The starting design is a nanobody modelled against a ParE-like toxin domain protein from a bacterial type II toxin-antitoxin system.

Target: MKIFQMMRFKNYAKKLPRHFQQVVLDAVEDIMANPDAGELKKGDLAGFRVHKFTMGRQLILMAYKVENDSLVLYQAGPHENFYKNLKRYLKEIGG

Starting nanobody: EVQLVESGGGLVEAGGSLRLSCVASGLTVSKYAMAWFRQVPGQEREFVSHISGIFGSTYYADSVKGRFTISRDNAKNAMYLQMNELKPDDTAVYYCAARRRGSGSGLYEESFDFWGQGTQVTVSS

Structure prediction before any mutation:
């Protein structure tokens, strides 16, 4: 399974302290091992799955798709405004 | 059913080297995030080093960075800690640990579900 990072995800991960980068990497590896673990979304987010994990004392969401045996990482961040931000991002990159 | 067994500890002079081994059963070391912790009596366990499952990405505590190297051998289902330039402050019981997949994330003691019994490392001055 190949891993692709959309720019928003890549920028989020790059800004994290090194120990938190390892936490995010572990979460990505969990999804590689079980791509169906994330909650499948409907409506405006059809086709997306969202995986939840803890980083520090904060709940973090990670939005991804599985396409042609590839894992495509779109966004990670706290629950507050997560879905609103994701929908805005998808409009920006989809035109 | 998961068991982790450490070995390779012992007495060594300051400046010397040791290689610790952690042999796993009931899990595959190349698929699980694993770590080394150490503990001095009367103190909490201290994080030493971490290796991610699939990618093998490594991370080290500042106190050991540049001196210790974490690695794996898939054929032996084992994880290693190569410890060079040992100092008296490295004296501790060393534990290997593994994280249950999907149980949570972090480099803290409570993020790891499986633990070995420990191996003593003593560094003499």

Numbering runs sequentially along each chain, with no antibody scheme. The nanobody sits on a target helix. In its CDR2 loop, Tyr59 lies against target Arg18, His19 and Gln22, His50 hydrogen-bonds to Gln22 and Asp26, and residues 52 to 55 gather around Glu29. From CDR3, Arg99 forms salt bridges with target Asp26 and Asp30.

Every structure here, and every gain, loss or tie, is a computational estimate rather than a measurement. Each mutant is compared with its parent, the best design so far.

## Mutant 1: position 104

Q: Gly104, in CDR3, has no steady contact with the target. How does Gly104→Ser look for binding?

A: Promising: predicted binding improves, and this becomes the parent. Serine makes no steady contact either, so the interface doesn't explain the gain. It may restrain a flexible loop.

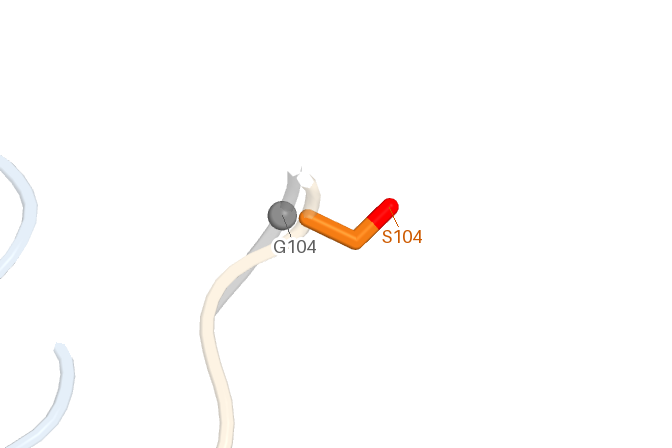
Gly104→Ser, with no target residue near enough to draw; close-ups show old side chains in gray, new ones in orange and target residues in blue. The close-ups each come from a single predicted structure, whose polar contacts are dashed; the text follows the consensus of the predictions, so the two can differ.

## Mutant 2: position 33

Q: The binder's Ala33, in CDR1, grazes target Asp26. What is the expected affinity change for Ala33→His?

A: A large decrease, with no reliable pose. The bigger ring may be hard to accommodate among this parent's loops.

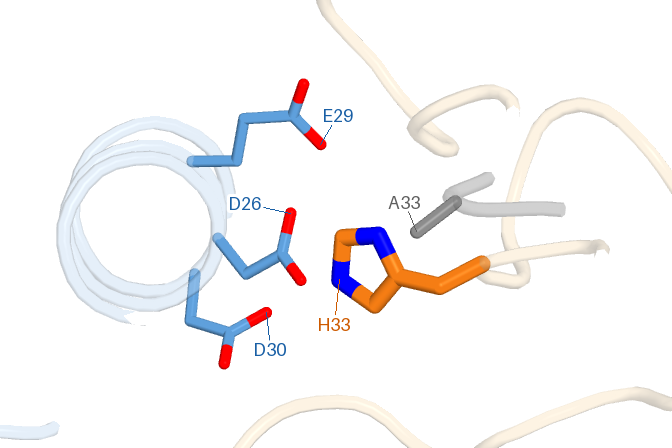
Ala33→His beside target Asp26, Glu29 and Asp30.

## Mutant 3: CDR1 and CDR3

Q: In CDR3, Arg101 rests on the target's Asp30 and Ala33, and Gly102's backbone hydrogen-bonds to Asp30. Assume Arg101→Leu and Gly102→Pro join the binder's Ala33→His. Is binding predicted to drop?

A: Yes, sharply, and again the pose is uncertain. Histidine alone did as much, so we learn little about the other two.

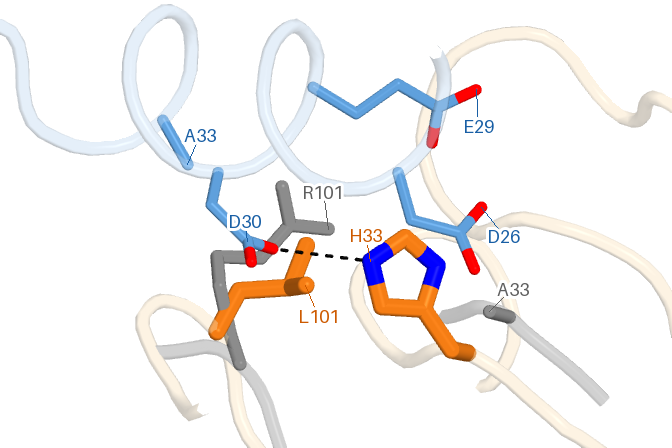
Arg101→Leu and Ala33→His near target Asp26, Glu29, Asp30 and Ala33.

## Mutant 4: CDR2 and CDR3

Q: Gly53's backbone bonds to target Glu29, Tyr59 covers Arg18, His19 and Gln22, and Leu107 leans on His19. Suppose Gly53→Ala, Tyr59→Leu and Leu107→Phe were present. Would this be a poorer binder?

A: No, a better one by prediction, and all three carry forward. Ala53 and Leu59 keep the old contacts, while Phe107 spreads across target His19, Gln22 and Val23. That broader coverage may help, though the changes share the credit. Binder Ser52 loses touch with Leu25.

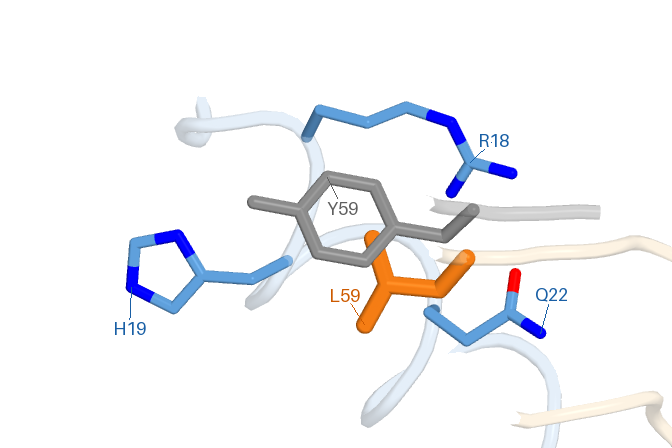
Tyr59→Leu against target Arg18, His19 and Gln22.

## Mutant 5: two charges

Q: Arg101 now rests on the target's Ala33, while Asp113, also in CDR3, has no steady partner there. Is the effect of Arg101→Leu plus Asp113→Ala on affinity positive, negative or null?

A: Positive in the model, making this the parent. Leu101 only brushes target Asp30 and Ala113 makes no lasting contact, so the reason is unclear.

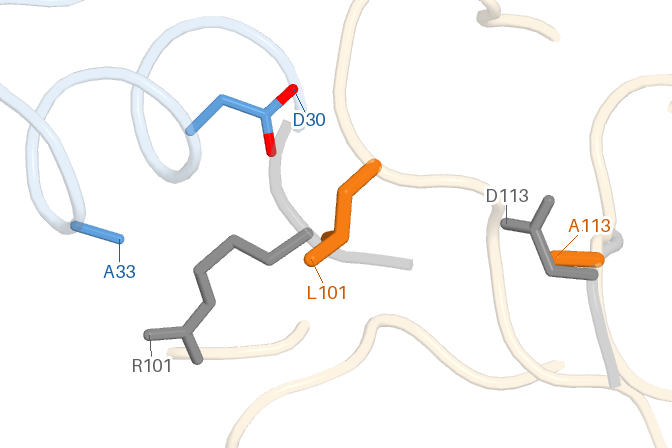
Arg101→Leu and Asp113→Ala, with target Asp30 and Ala33.

## Mutant 6: position 105

Q: Ser105 hydrogen-bonds to the backbone of Thr54, on a target strand. Is binding better after Ser105→Gly, or not?

A: Not better; it is predicted to be about unchanged, and the parent stays. Glycine bonds to Thr54 through its own backbone, apparently making the hydroxyl dispensable.

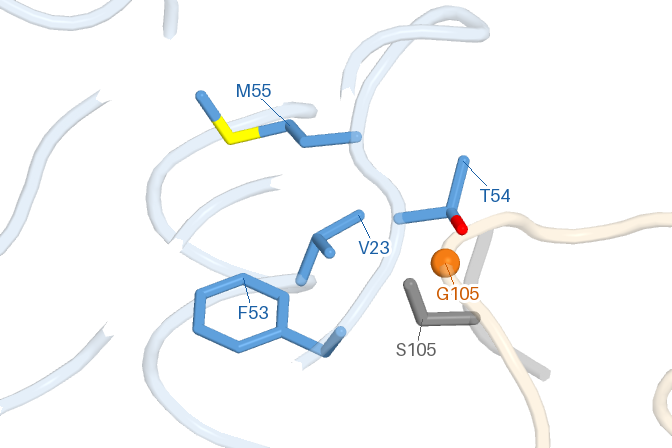
Ser105→Gly near target Val23, Phe53, Thr54 and Met55.

## Mutant 7: positions 33, 105 and 108

Q: Binder Ala33 grazes target Asp26, Ser105 bonds to Thr54, and Tyr108 skims Gly56. How do Ala33→His, Ser105→Gly and Tyr108→Glu look together?

A: Poor; predicted binding deteriorates. His33 does settle against target Asp26 and Glu29 and bonds to Asp30, while Glu108 still skims Gly56. But the Thr54 bond disappears, as do bonds from binder His50 and Ser57 to Gln22 and from Ser57 to Arg18. A new carboxylate might suit this partly acidic site badly, though its effect isn't isolated.

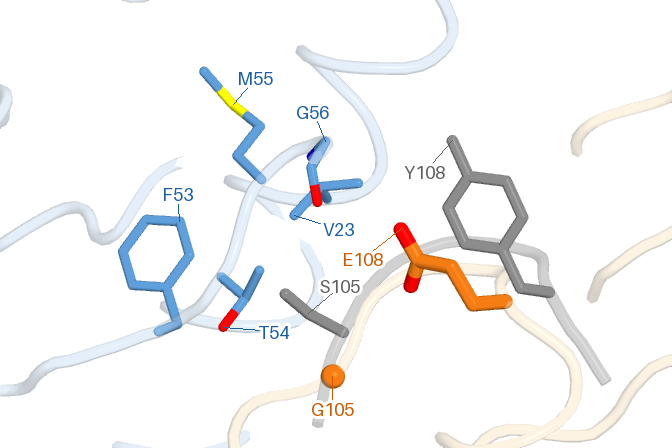
Ser105→Gly and Tyr108→Glu near target Val23, Thr54 and Gly56.

## Mutant 8: positions 57, 59 and 105

Q: Ser57 hydrogen-bonds to target Arg18 and Gln22, Leu59 covers those and His19, and Ser105 bonds to Thr54. What affinity change is expected from Ser57→Val, Leu59→Pro and Ser105→Glu?

A: A steep decrease, with no dependable pose. Valine lacks the bonding hydroxyl, proline may distort the binder's strand, and glutamate may crowd the loop. Any could be responsible.

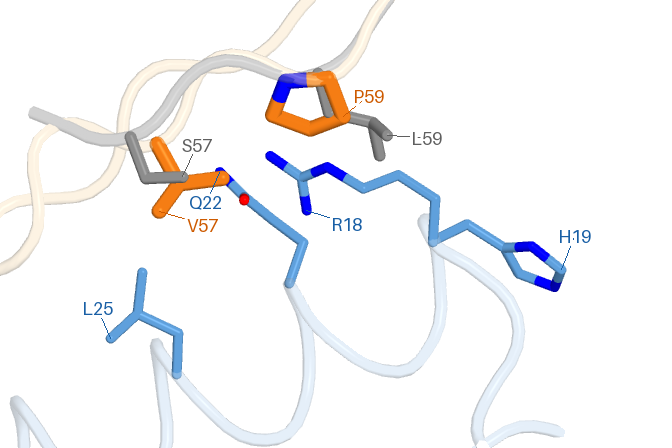
Ser57→Val and Leu59→Pro laid onto the parent's pose, beside target Arg18, His19, Gln22 and Leu25.

## Mutant 9: positions 102 and 112

Q: Gly102 now just brushes target Asp30, and Phe112 has no steady contact. Assume Gly102→Pro and Phe112→Tyr were introduced. Is binding predicted to drop?

A: Yes, a long way. Both positions touch the target as little as before. Binder Ser103 gains bonds to Asp30, but His50 and Ser57 each lose one to Gln22, and Leu59 leaves Arg18. Tyrosine's hydroxyl might disturb the nanobody's own packing, but the two changes can't be separated.

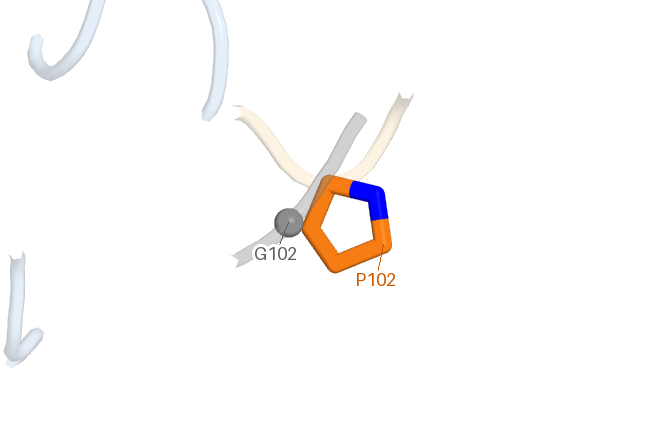
Gly102→Pro, with no target residue close enough to draw.

## Mutant 10: position 102

Q: Suppose Gly102→Ile alone were present, at that light contact with target Asp30. Would this be a poorer binder?

A: Yes, far poorer in the model. Isoleucine merely grazes target Asp30, Ala37 and His51. Its branched side chain may strain the loop while burying little in return.

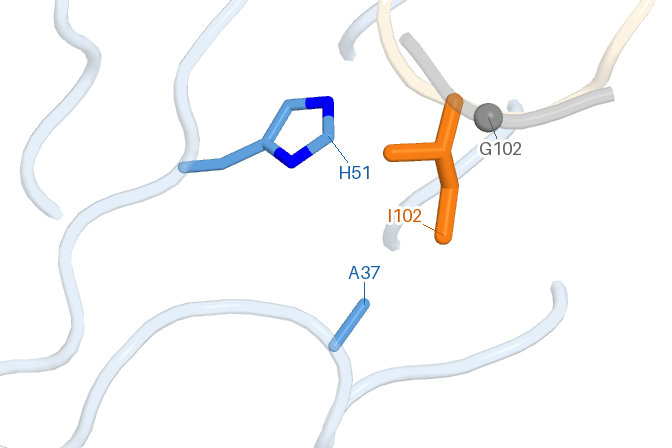
Gly102→Ile near target Ala37 and His51.

## Mutant 11: positions 59 and 107

Q: Leu59 covers target Arg18, His19 and Gln22, and Phe107 covers His19, Gln22 and Val23. Is the effect of Leu59→Tyr plus Phe107→Leu positive, negative or null?

A: Negative for predicted affinity. Tyr59 keeps the same partners, but Leu107 hardly reaches its own, suggesting that the ring at 107 fills this patch better.

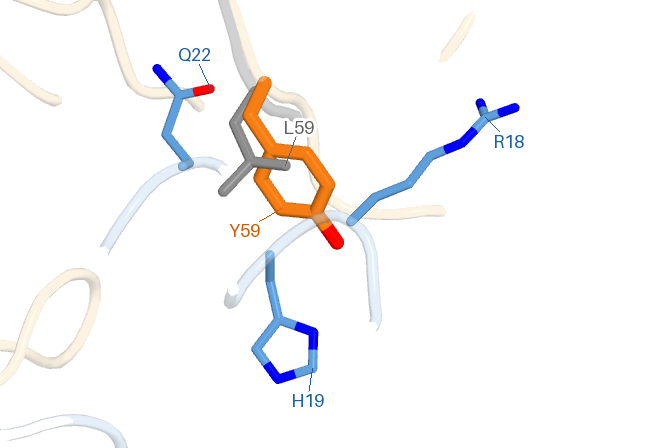
Leu59→Tyr against target Arg18, His19 and Gln22.

## Mutant 12: positions 53, 105 and 107

Q: Ala53's backbone bonds to target Glu29, Ser105 bonds to Thr54, and Phe107 lies on the helix. Is binding better after Ala53→Ser, Ser105→Gly and Phe107→Leu, or not?

A: Not. It is predicted to be worse. Ser53 adds a bond to Glu29, but Gly105 loses steady contact and Leu107 only skims His19 and Gln22. Since Ser105→Gly alone was neutral, the missing ring is again a suspect.

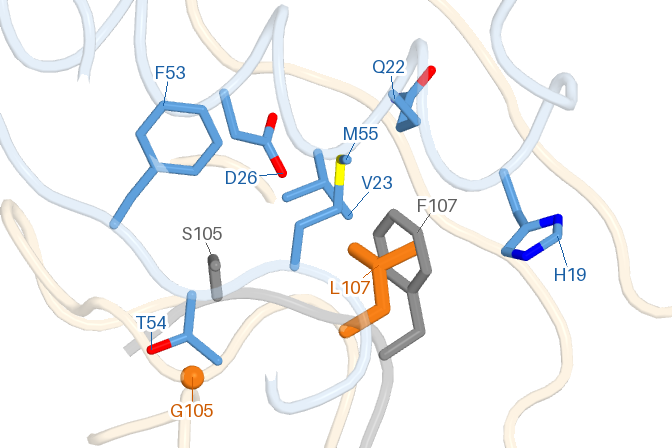
Phe107→Leu and Ser105→Gly near target His19, Gln22, Val23 and Thr54.

## Mutant 13: two isoleucines

Q: In CDR2, Ile51 grazes target Gln22, while Ile54 presses on Glu29 and Met32 and bonds to Glu29 through its backbone. How do Ile51→Leu and Ile54→Thr look?

A: Very poor; modelled binding falls heavily. Leu51 still grazes Gln22. The new threonine keeps Glu29 but loses Met32, probably because it is too small and polar for that greasy contact.

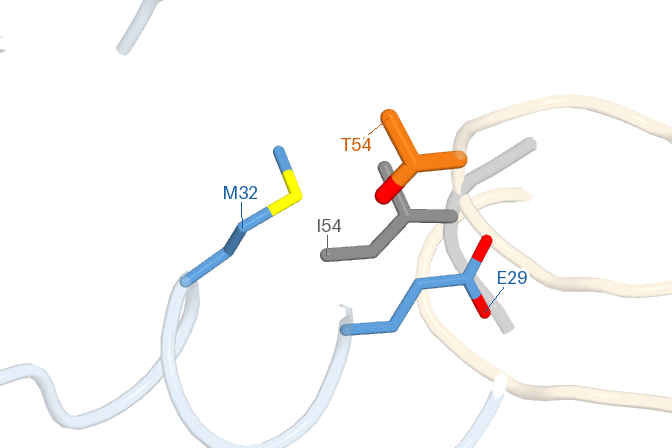
Ile54→Thr beside target Glu29 and Met32.

## Mutant 14: position 52

Q: Ser52 hydrogen-bonds to target Glu29. What is the expected affinity change for Ser52→Arg?

A: A large decrease. Arginine forms salt bridges with target Asp26 and Glu29, bonds to Gln22 and touches Leu25. But the pose shifts, and binder His50 loses its hold on Gln22 and Asp26. The charge suits the site, yet the side chain seems too long for it.

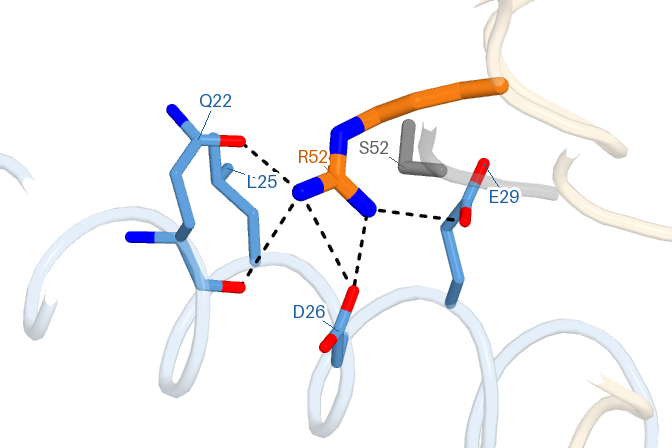
Ser52→Arg among target Gln22, Leu25, Asp26 and Glu29.

## Mutant 15: positions 50, 104 and 105

Q: His50 bonds to target Gln22 and Asp26, Ser104 brushes Thr54, and Ser105 bonds to it. Assume His50→Ile, Ser104→Thr and Ser105→Thr were introduced. Is binding predicted to drop?

A: Yes, severely, and no convincing pose emerges. Isoleucine cannot replace histidine's hydrogen bonds, a plausible cause, though the branched threonines could also cramp CDR3.

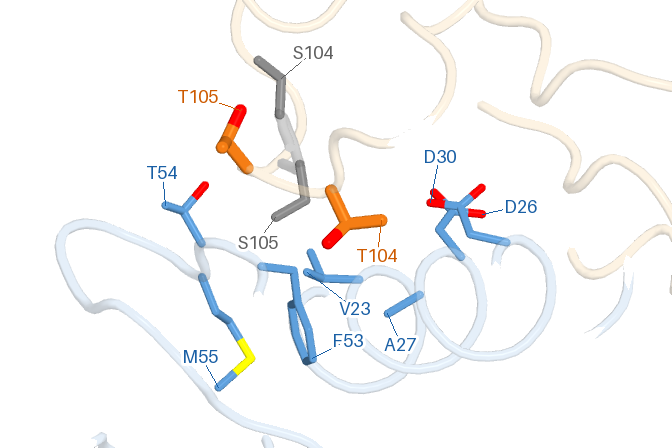
Ser104→Thr and Ser105→Thr laid onto the parent's pose, near target Val23, Asp26, Asp30 and Thr54.

## Mutant 16: positions 33, 52 and 59

Q: Binder Ala33 grazes target Asp26, Ser52 bonds to Glu29, and Leu59 covers Arg18, His19 and Gln22. Would Ala33→Ser, Ser52→Thr and Leu59→Tyr make a poorer binder?

A: No, about as good by prediction, so the parent stays. Ser33 bonds to Asp26, Thr52 keeps Glu29 and adds contact with Gln22 and Leu25, and Tyr59 keeps leucine's partners. Binder Phe107 slips off Val23, so gains and losses may cancel.

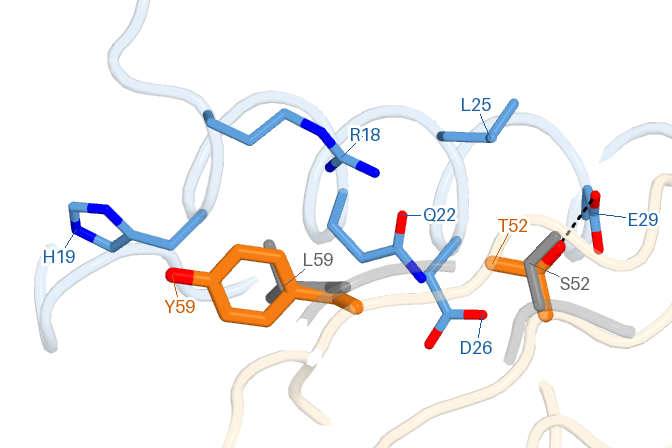
Ser52→Thr and Leu59→Tyr along the target helix from Arg18 to Glu29.

## Mutant 17: positions 33, 102 and 105

Q: Binder Ala33 and Gly102 lightly touch target Asp26 and Asp30 respectively, and Ser105 bonds to Thr54. Is the effect of Ala33→His, Gly102→Pro and Ser105→Gly positive, negative or null?

A: Positive, the model says, and this becomes the parent. His33 lies against target Asp26 and Glu29, bonding to Asp30 and the Asp26 backbone. Pro102 rests on Asp30, Ser103 bonds to it, and Ser104 and Gly105 both bond to Thr54's backbone. Binder His50 and Ser57 each give up a bond to Gln22, and Arg99 packs less against Asp26.

All three changes have appeared in losing mutants, so context matters. Perhaps proline and glycine together shape CDR3 to suit the histidine.

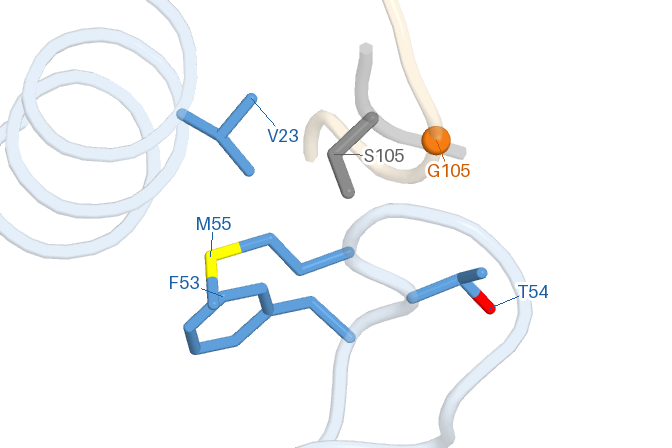
Ser105→Gly beside target Val23, Phe53, Thr54 and Met55.

## Mutant 18: positions 55 and 59

Q: Phe55 nestles among target Ile3, Leu25, Glu29 and Met32, and Leu59 covers Arg18, His19 and Gln22. Is binding better after Phe55→Thr and Leu59→Ala, or not?

A: Not. It is predicted to be far worse, with no trustworthy pose. Shrinking both side chains probably strips nonpolar packing from both ends of CDR2's footprint.

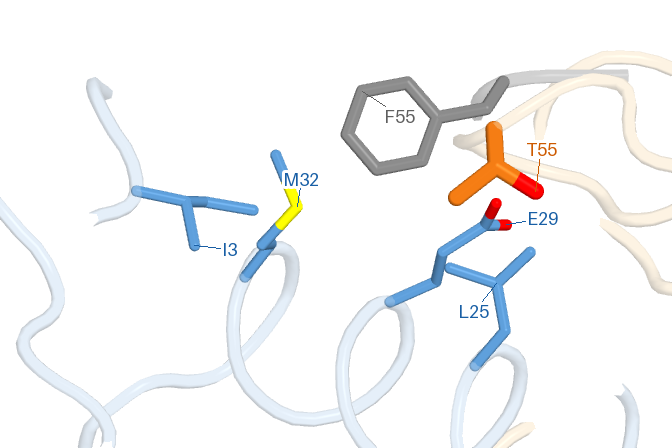
Phe55→Thr laid onto the parent's pose, among target Ile3, Leu25, Glu29 and Met32.

## What this target wants

Mutant 17 is the best design overall. It has a confidently modelled interface and is predicted to bind far better than the start, carrying Ala33→His, Gly53→Ala, Tyr59→Leu, Arg101→Leu, Gly102→Pro, Gly104→Ser, Ser105→Gly, Leu107→Phe and Asp113→Ala.

Final nanobody: EVQLVESGGGLVEAGGSLRLSCVASGLTVSKYHMAWFRQVPGQEREFVSHISAIFGSTLYADSVKGRFTISRDNAKNAMYLQMNELKPDDTAVYYCAARRLPSSGGFYEESFAFWGQGTQVTVSS

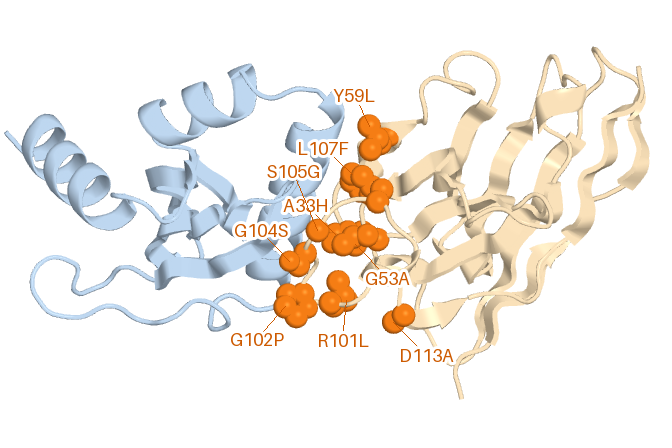
The final complex, with the target in pale blue, the binder in pale orange and side chains that differ from the start as orange spheres.

The predictions favor a polar center flanked by nonpolar packing. On one side, binder Ile54 and Phe55 cover the patch around target Met32. On the other, Leu59 and the ring of Phe107 cover the helix around His19 and Gln22.

Between them, the target's acidic Asp26, Glu29 and Asp30 take hydrogen bonds from binder His33, His50, a small hydroxyl side chain at 52, Ser103 and the backbone of 53 to 55, plus a salt bridge from Arg99. Ser57 bonds to target Arg18 and Gln22, and small residues at 104 and 105 meet the backbone of target Thr54. His33 is favored only alongside Pro102 and Gly105.

The predictions argue against arginine at 52 and isoleucine at 102. Less directly, since those changes came in groups, they also argue against replacing His50 with a nonpolar residue or shrinking the side chains at 54, 55, 59 and 107.